# Mutating a helical minibinder against a DUF6527 family protein

The target is a DUF6527 family protein from Flavobacteriaceae, and the sequence here may be just one domain of it. Its binding site combines a patch of strands, bearing aromatic and aliphatic side chains, with loops rich in charged residues.

Target sequence: MRALRNIIQNISTHFPWNRYTFRYVEDIPEYPARRILYIVGSIKSSWLLFFKCPCGCDKVIHLNLMEDESPRWSYTMIRNRVNIAPSIHRLKGCKSHFWIKKGRIIWCFH

The 65-residue starting binder: MTEEQRKLLERIAEIEEIQKELKEIAYKASKVLSKRDWVKFILEVQDTDGDLDDEIDEIEDKLAQ

Here is the predicted structure of the unmutated complex.
């Protein structure tokens, strides 16, 4: 299973449709859609970013954006495309490791 | 199907029900907790859910033997 997932992950980084869009929301939706980066709050005051894992495991990844909580991520928006830093590394479960740059998933290989 | 296999499948189903309940609780909590408290909570839920996934993986490995 892991080897097949790695092969699928490698292929998906080369396709233009592997791009996440974004949406600002005031509340956390119960059933988030795939390939949407949900940014909770406003442009000036965002505190959470969440999205379905790009590996296809159907899990939701939550990234803290608040500066006074750890761990913490940040995002920038260039031409309506989201960049997230640092990389996202799930240490349990699917163990996916990737960057989000220009709304695209850039997989980190191990 | 052996008795061992049946028990392992039942164990997976129990773990998956716990994961479902955790997700439901986390959603409900998002309506009442402060953003700071909810972020702390969801990160703990996410961590625990990952441990449960790892347990399922171990059981599935046993079933594949």
């Amino acid at each position: 299973m892991r080897a097949l997932r790695n092969i699928i992950q490698n292929i998906s980084t080369h396709f233009p449709w592997n791009r996440y869009t974004f949406r600002y929301v005031e509340d956390i939706p119960e059933y988030p859609a795939r390939r949407i980066l949900y940014i909770v709050g406003s442009i000036k005051s965002s505190w959470l970013l969440f999205f379905k894992c790009p590996c296809g495991c159907d899990k939701v990844i939550h990234l803290n954006l608040m500066e006074d909580e750890s761990p913490r991520w940040s995002y920038t928006m260039i031409r309506n495309r989201v960049n997230i830093a640092p990389s996202i590394h799930r240490l349990k479960g699917c163990k996916s490791h990737f960057w989000i740059k220009k709304g695209r998933i850039i997989w980190c290989f191990h | 199907m052996t008795e061992e296999q049946r028990k392992l499948l039942e164990r997976i189903a129990e773990i998956e029900e716990i994961q479902k309940e955790l997700k439901e609780i986390a959603y409900k909590a998002s309506k009442v907790l402060s953003k700071r408290d909810w972020v702390k909570f969801i990160l703990e839920v996410q961590d625990t859910d990952g441990d449960l996934d790892d347990e399922i993986d171990e059981i599935e490995d046993k079933l594949a033997q």

The binder's first helix lays Tyr27 against the target's Pro29 and Glu30. Its second helix places Lys35, Trp38, Val39, Ile42 and Gln46 along the strand patch, around target residues Trp47, Leu48, His62 and Asn64. Binder Arg36 reaches the target's Asp68 and Glu69, while a run of binder aspartates faces the target's Lys59, Lys92 and Lys95.

All structures and binding effects here are model predictions, and experiments might show something different. Each variant is built on, and compared with, the best design so far, called the parent.

1. What happens when the binder takes on two aromatic residues, through K35Y and G50W? The pair is predicted to destabilize the complex severely. In the parent, Lys35 rests on the target's Trp47, and Gly50 only grazes the target's Lys92 and Gly93. The variant has no reliable pose, so its contacts cannot be read. Tryptophan may be too large for the space at 50, but either mutation could be responsible.

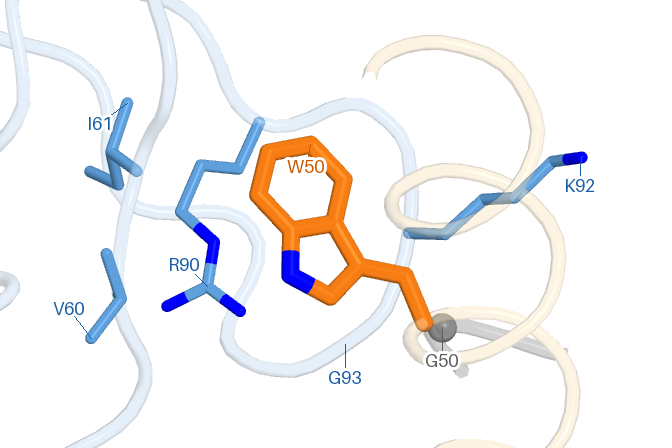
G50W near target residues Val60, Ile61, Arg90, Lys92 and Gly93, with the old side chain in gray, the new one in orange and the target's residues in blue. Dashes in these pictures mark polar contacts in a single prediction; only those that persist from model to model count as bonds in the text.

2. How does the second helix respond to L43H with D51E? This variant scores far below the parent. Binder Leu43 lightly brushes the target's His62, Ser70 and Pro71, while Asp51 lies against the target's Lys92 in a salt bridge. One mutation introduces a polar ring and the other lengthens an acid, but with no dependable pose their effects cannot be separated.

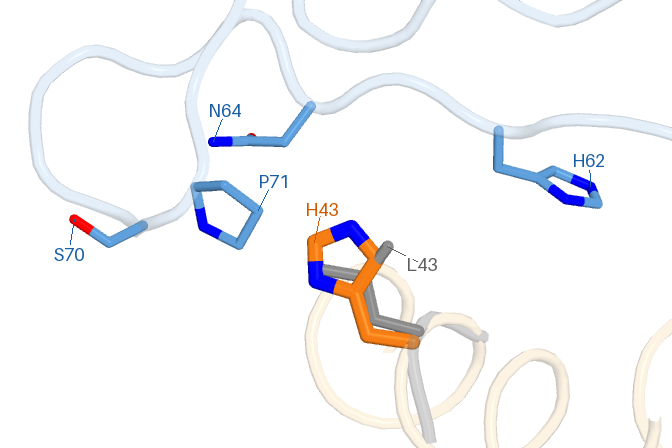
L43H, laid onto the parent's pose, with target residues His62, Asn64, Ser70 and Pro71.

3. What does K35L do on its own? It is predicted to destabilize the complex greatly, and the model cannot place the binder with confidence. Leucine might seem a natural partner for the target's Trp47, but it is shorter than lysine, branched and uncharged. Hydrophobicity alone apparently does not replace what Lys35 provides.

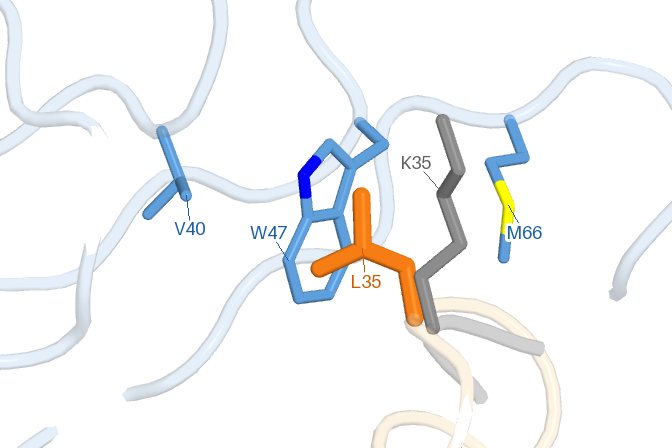
K35L, laid onto the parent's pose, with target residues Val40, Trp47 and Met66.

4. And what about reversing that charge with K35E? The variant falls far below the parent, again without a trustworthy pose. Lysine can lay its long chain along a tryptophan ring and offer a positive charge to the ring's electron-rich face. Tyrosine, leucine and glutamate all lack that combination, which may explain why each variant that replaces Lys35 fares so poorly.

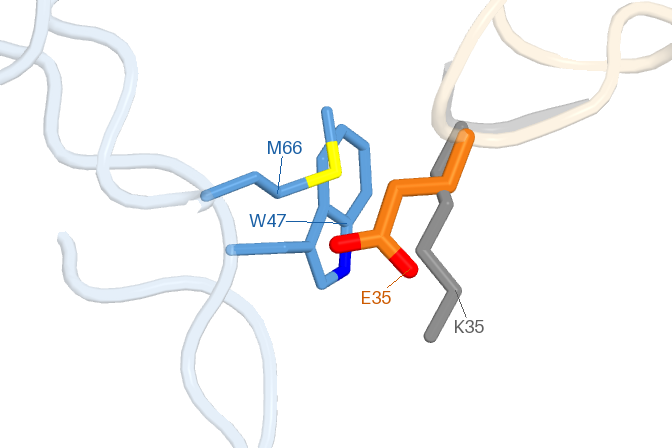
K35E, laid onto the parent's pose, beside the target's Trp47 and Met66.

5. What comes of pairing Y27R with D53E? Together they are predicted to destabilize the complex. Binder Tyr27 covers the target's Pro29 and Glu30, whereas arginine touches only Glu30. Binder Glu53 keeps the salt bridge to the target's Lys59 and now lies along that side chain, but loses contact with Gly93. Aromatic rings stack well on proline, so losing that pairing is a plausible cost, though neither mutation is tested alone.

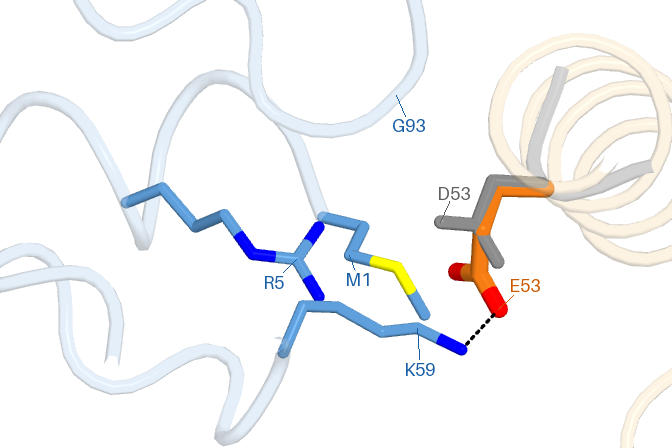
D53E with target residues Met1, Arg5, Lys59 and Gly93.

6. How do K23R and D57N, one in each helix, affect the design? The variant scores above the parent and takes its place. The contacts do not explain why. Binder position 23 has no lasting target contact with either side chain, and position 57 only skims the target's Gly93 before and after. Elsewhere, binder Asp47 stops packing against the target's Lys92. Both mutations carry forward, with the credit undivided.

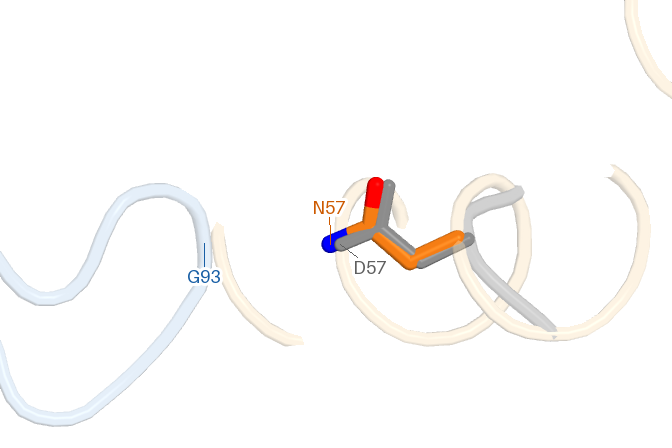
D57N beside the target's Gly93.

7. Does E4K, near the binder's N terminus, make a difference? Predicted stability is essentially unchanged, so the parent stays. Neither glutamate nor lysine makes sustained contact with the target here, which fits a position that tolerates either charge.

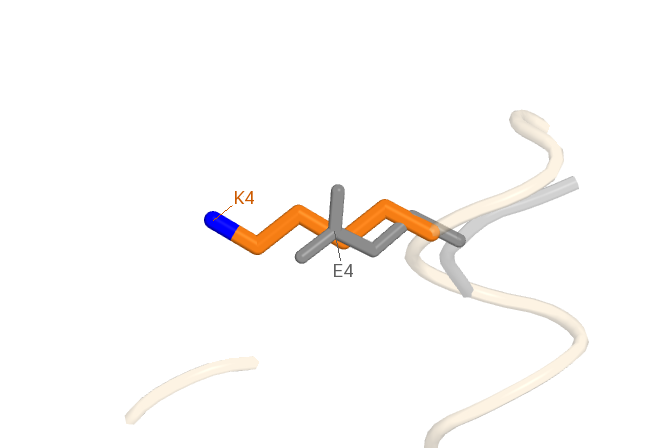
E4K, with no target residue close enough to draw.

8. What about E16K, the same swap farther along the first helix? This one is predicted to stabilize the complex, and it joins the parent. Binder position 16 has no steady contact with the target before or after, so the interface offers no explanation. An effect on the binder's own helices or on long-range electrostatics is possible, but that is conjecture.

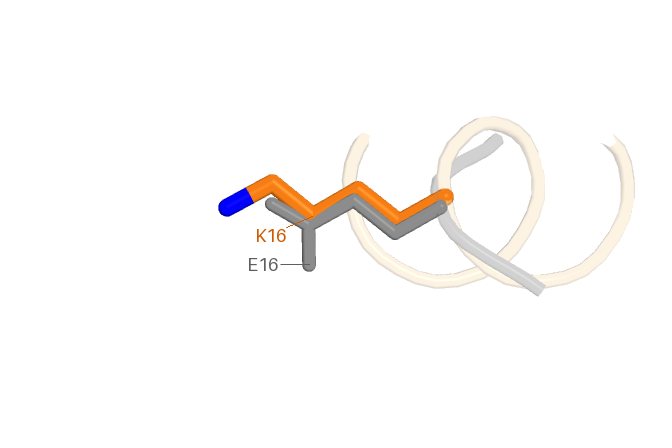
E16K, with no target residue near enough to appear.

9. How does the opposite swap, K40E, play out on the second helix? It scores below the parent. Binder Lys40 lies against the target's Glu69, and the mutation puts a negative charge close to that acid. Repulsion is the likely cause, suggesting that the loop carrying Asp68 and Glu69 prefers positive neighbors.

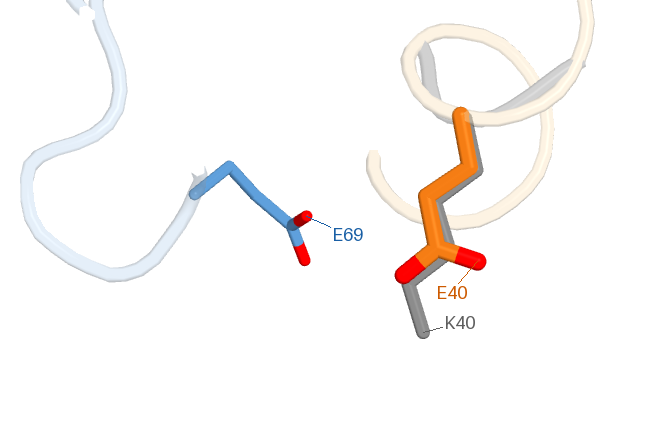
K40E next to the target's Glu69.

10. What if Y27R is combined with G50D? The predicted complex is strongly destabilized, despite new salt bridges from binder Arg27 to target Glu30 and from binder Asp50 to target Arg90. Asp50 also presses on the target's Lys92 and Gly93, and binder Arg36 gains packing on Glu69. Against that, the Pro29 contact disappears, binder Asp54 loses its contacts with the target's Lys92 and Lys95, and binder Arg23 comes near the like-charged target Lys59. A side chain at 50 may displace its neighbors, although the two mutations cannot be judged separately.

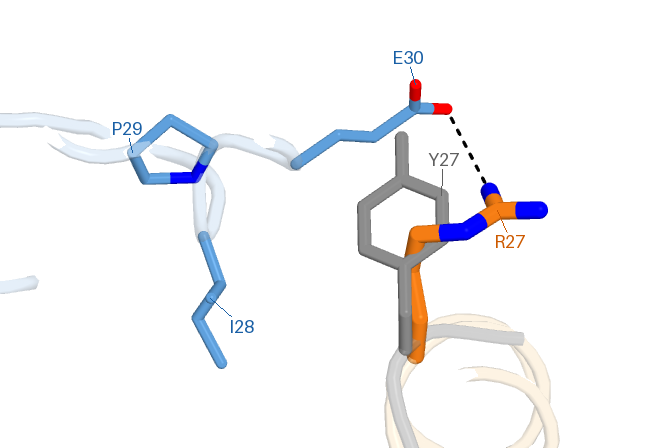
Y27R with the target's Ile28, Pro29 and Glu30.

11. What does D51T change where the binder meets the target's Lys92? The variant scores about level with the parent and is not kept. Aspartate's packing and salt bridge give way to a hydrogen bond from threonine to the same lysine. A neutral polar partner seems sufficient, perhaps because other binder aspartates also engage Lys92.

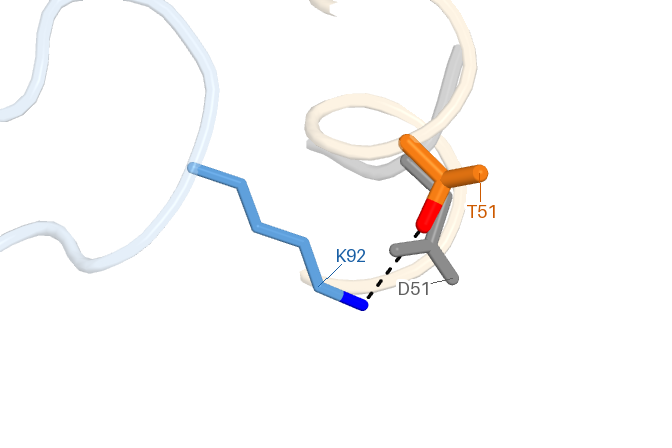
D51T beside the target's Lys92.

12. Where does another first-helix charge reversal, E21K, lead? It leaves predicted stability much as it was, and the parent stands. Binder position 21 makes no persistent target contact in either form. Together with E4K, this suggests that the gain from E16K is not a general reward for positive charge.

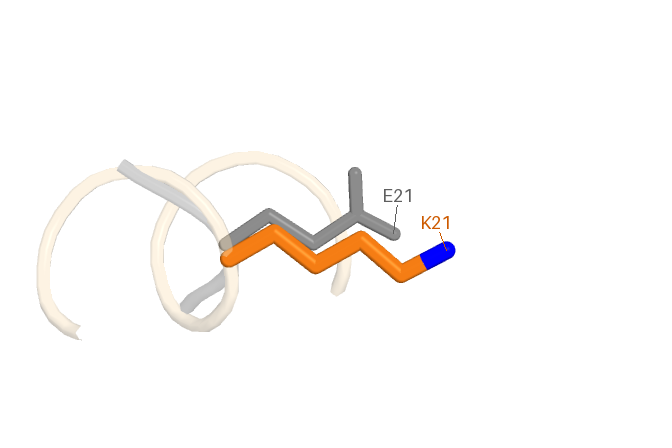
E21K, with no target residue within drawing range.

13. What is the effect of V39R, in the middle of the interface? A large destabilization is predicted. Binder Val39 nestles among the target's Trp47, Asn64 and Met66. Arginine keeps only Asn64 of these, reaching out to form a salt bridge with Glu69 and a hydrogen bond to the Ser70 backbone. Meanwhile, binder Lys40 and Asp54 lose packing on the target's Glu69 and Lys92, respectively, and binder Gln46 loses its bond to the target's His62 backbone. The new polar contacts apparently cannot replace a snug nonpolar fit.

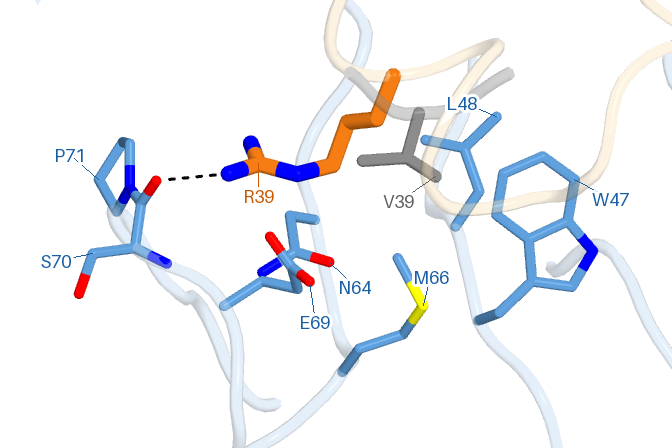
V39R among target residues Trp47, Leu48, Asn64, Met66, Glu69, Ser70 and Pro71.

14. How does the binder fare with D53Q? It scores roughly the same as the parent, which is retained. Glutamine gives up the salt bridge to the target's Lys59 while still touching Gly93. That bridge looks dispensable, possibly because binder Asp49 also pairs with Lys59 in the parent.

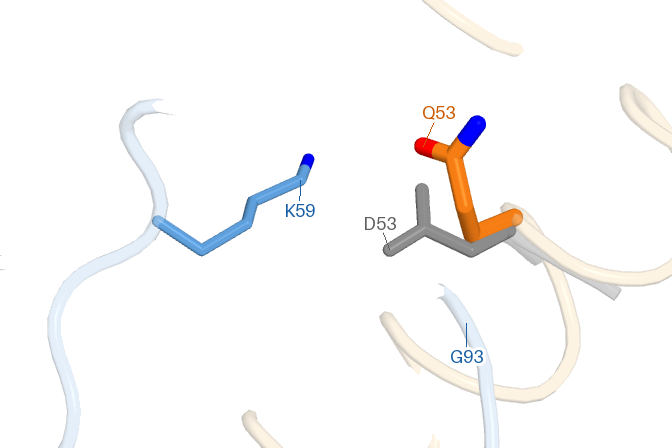
D53Q with the target's Lys59 and Gly93.

15. What follows from exchanging one aromatic for another with W38Y? The mutation is predicted to stabilize the complex and is carried forward. Binder Trp38 contacts the target's Ile28, Trp47, Leu48 and His62. Tyrosine keeps the first three and lets go of His62, while binder Ser30 gains a contact with Ile28. The smaller ring may fill this hydrophobic patch while letting the first helix settle closer.

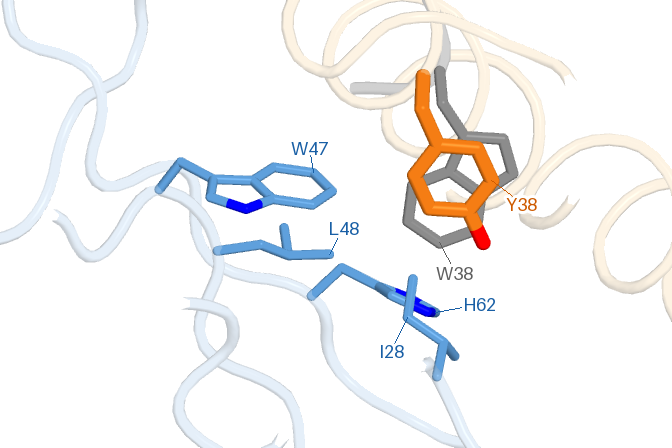
W38Y among the target's Ile28, Trp47, Leu48 and His62.

16. What happens with I42T and N57D, which restores the original aspartate at 57? The pair scores below the parent. Binder Thr42 still meets the target's His62, but position 57 loses its faint touch on Gly93. Binder Tyr38 gains a hydrogen bond to His62 and slips off Leu48, Gln46 loses its bond to the His62 backbone, and Lys40 leaves Glu69. Binder Lys35 and Arg36 pick up packing on the target's Met66 and Glu69, respectively. A smaller, more polar residue at 42 may shift the helix, but the reversion could also contribute.

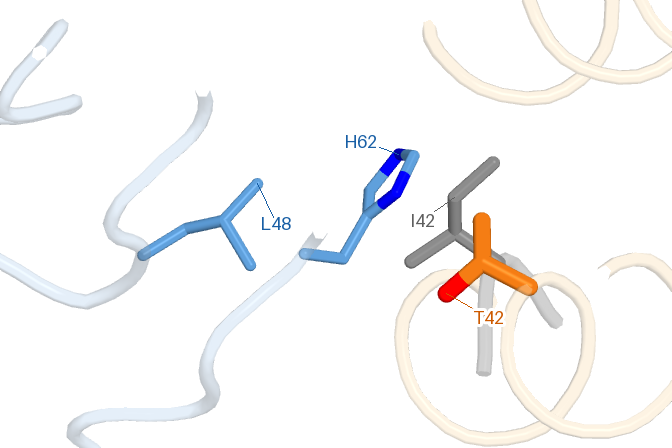
I42T with the target's Leu48 and His62.

17. What does V39A reveal about size at position 39? Alanine is predicted to destabilize the complex, though less drastically than arginine. It loses the target's Trp47 and hardly reaches Asn64 and Met66. Binder Lys35 and Arg36 close in on Met66, and Arg36 on Glu69, while binder Tyr38 and Lys40 lose the target's Leu48 and Glu69, respectively. Taken together, the two mutations at 39 suggest a space that suits valine's size and nonpolar character.

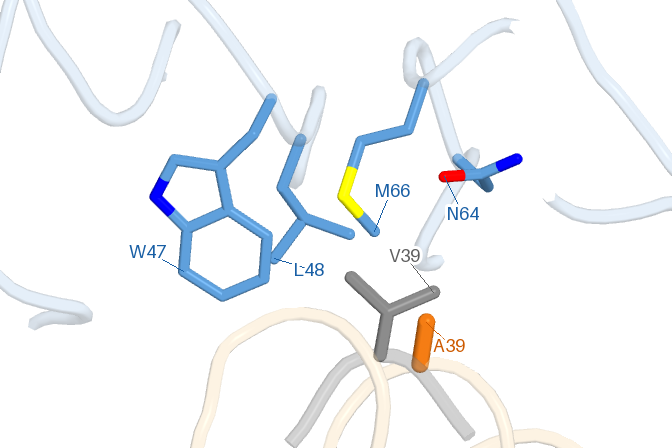
V39A with the target's Trp47, Leu48, Asn64 and Met66.

18. Do N57S and D61E, toward the binder's C terminus, alter the picture? The variant scores on a par with the parent and is not adopted. Serine loses the slight contact that Asn57 has with the target's Gly93, and binder position 61 has no steady partner as either acid. Both positions appear peripheral, and asparagine itself does not seem essential at 57.

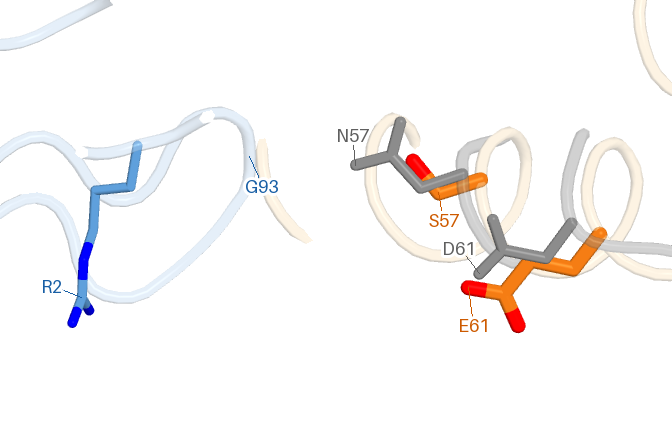
N57S and D61E with the target's Arg2 and Gly93.

The best design overall is the one from variant 15, carrying E16K, K23R, W38Y and D57N. It scores far above the starting binder, and its interface is predicted with confidence.

Final sequence: MTEEQRKLLERIAEIKEIQKELREIAYKASKVLSKRDYVKFILEVQDTDGDLDDEINEIEDKLAQ

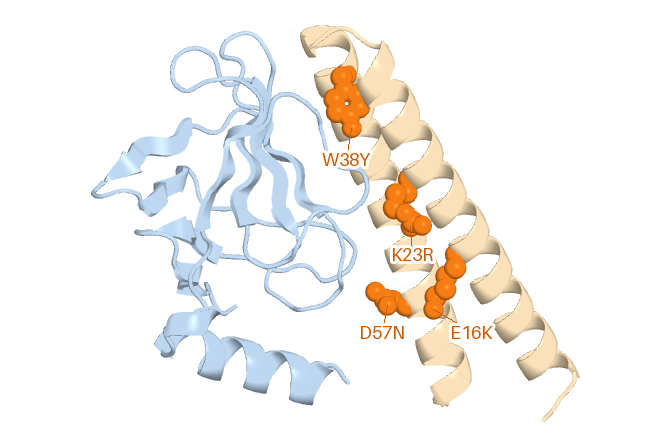
The whole final complex, with the target in pale blue, the binder in pale orange and the side chains that differ from the start as orange spheres.

So what does this target want from a binder? The predictions favor a close fit around its Trp47, with lysine at binder position 35, tyrosine over tryptophan at 38 and a compact, nonpolar valine at 39. They disfavor leucine or glutamate at 35, and both alanine and arginine at 39. Beside the target's His62, the best design keeps Ile42 for packing and Gln46 for hydrogen bonds. Binder Tyr27, Leu43 and Gly50 also look worth keeping, although they, like Ile42, are changed only in paired mutations, and Gln46 is never varied.

Around that core, the predictions favor matching the charge of the target's loops. Binder Arg36 and Lys40 face the acidic loop of Asp68 and Glu69, where an acid at 40 is best avoided. Binder aspartates at 47, 49, 51, 53 and 54 face the target's Lys59, Lys92 and Lys95, though 51 and 53 each accept a neutral polar replacement. Lys16 and the Arg23 and Asn57 pair are favored for reasons the contacts do not reveal. Above all, the predictions argue against adding salt bridges at the expense of existing packing, since the variants that make this trade score far below their parents.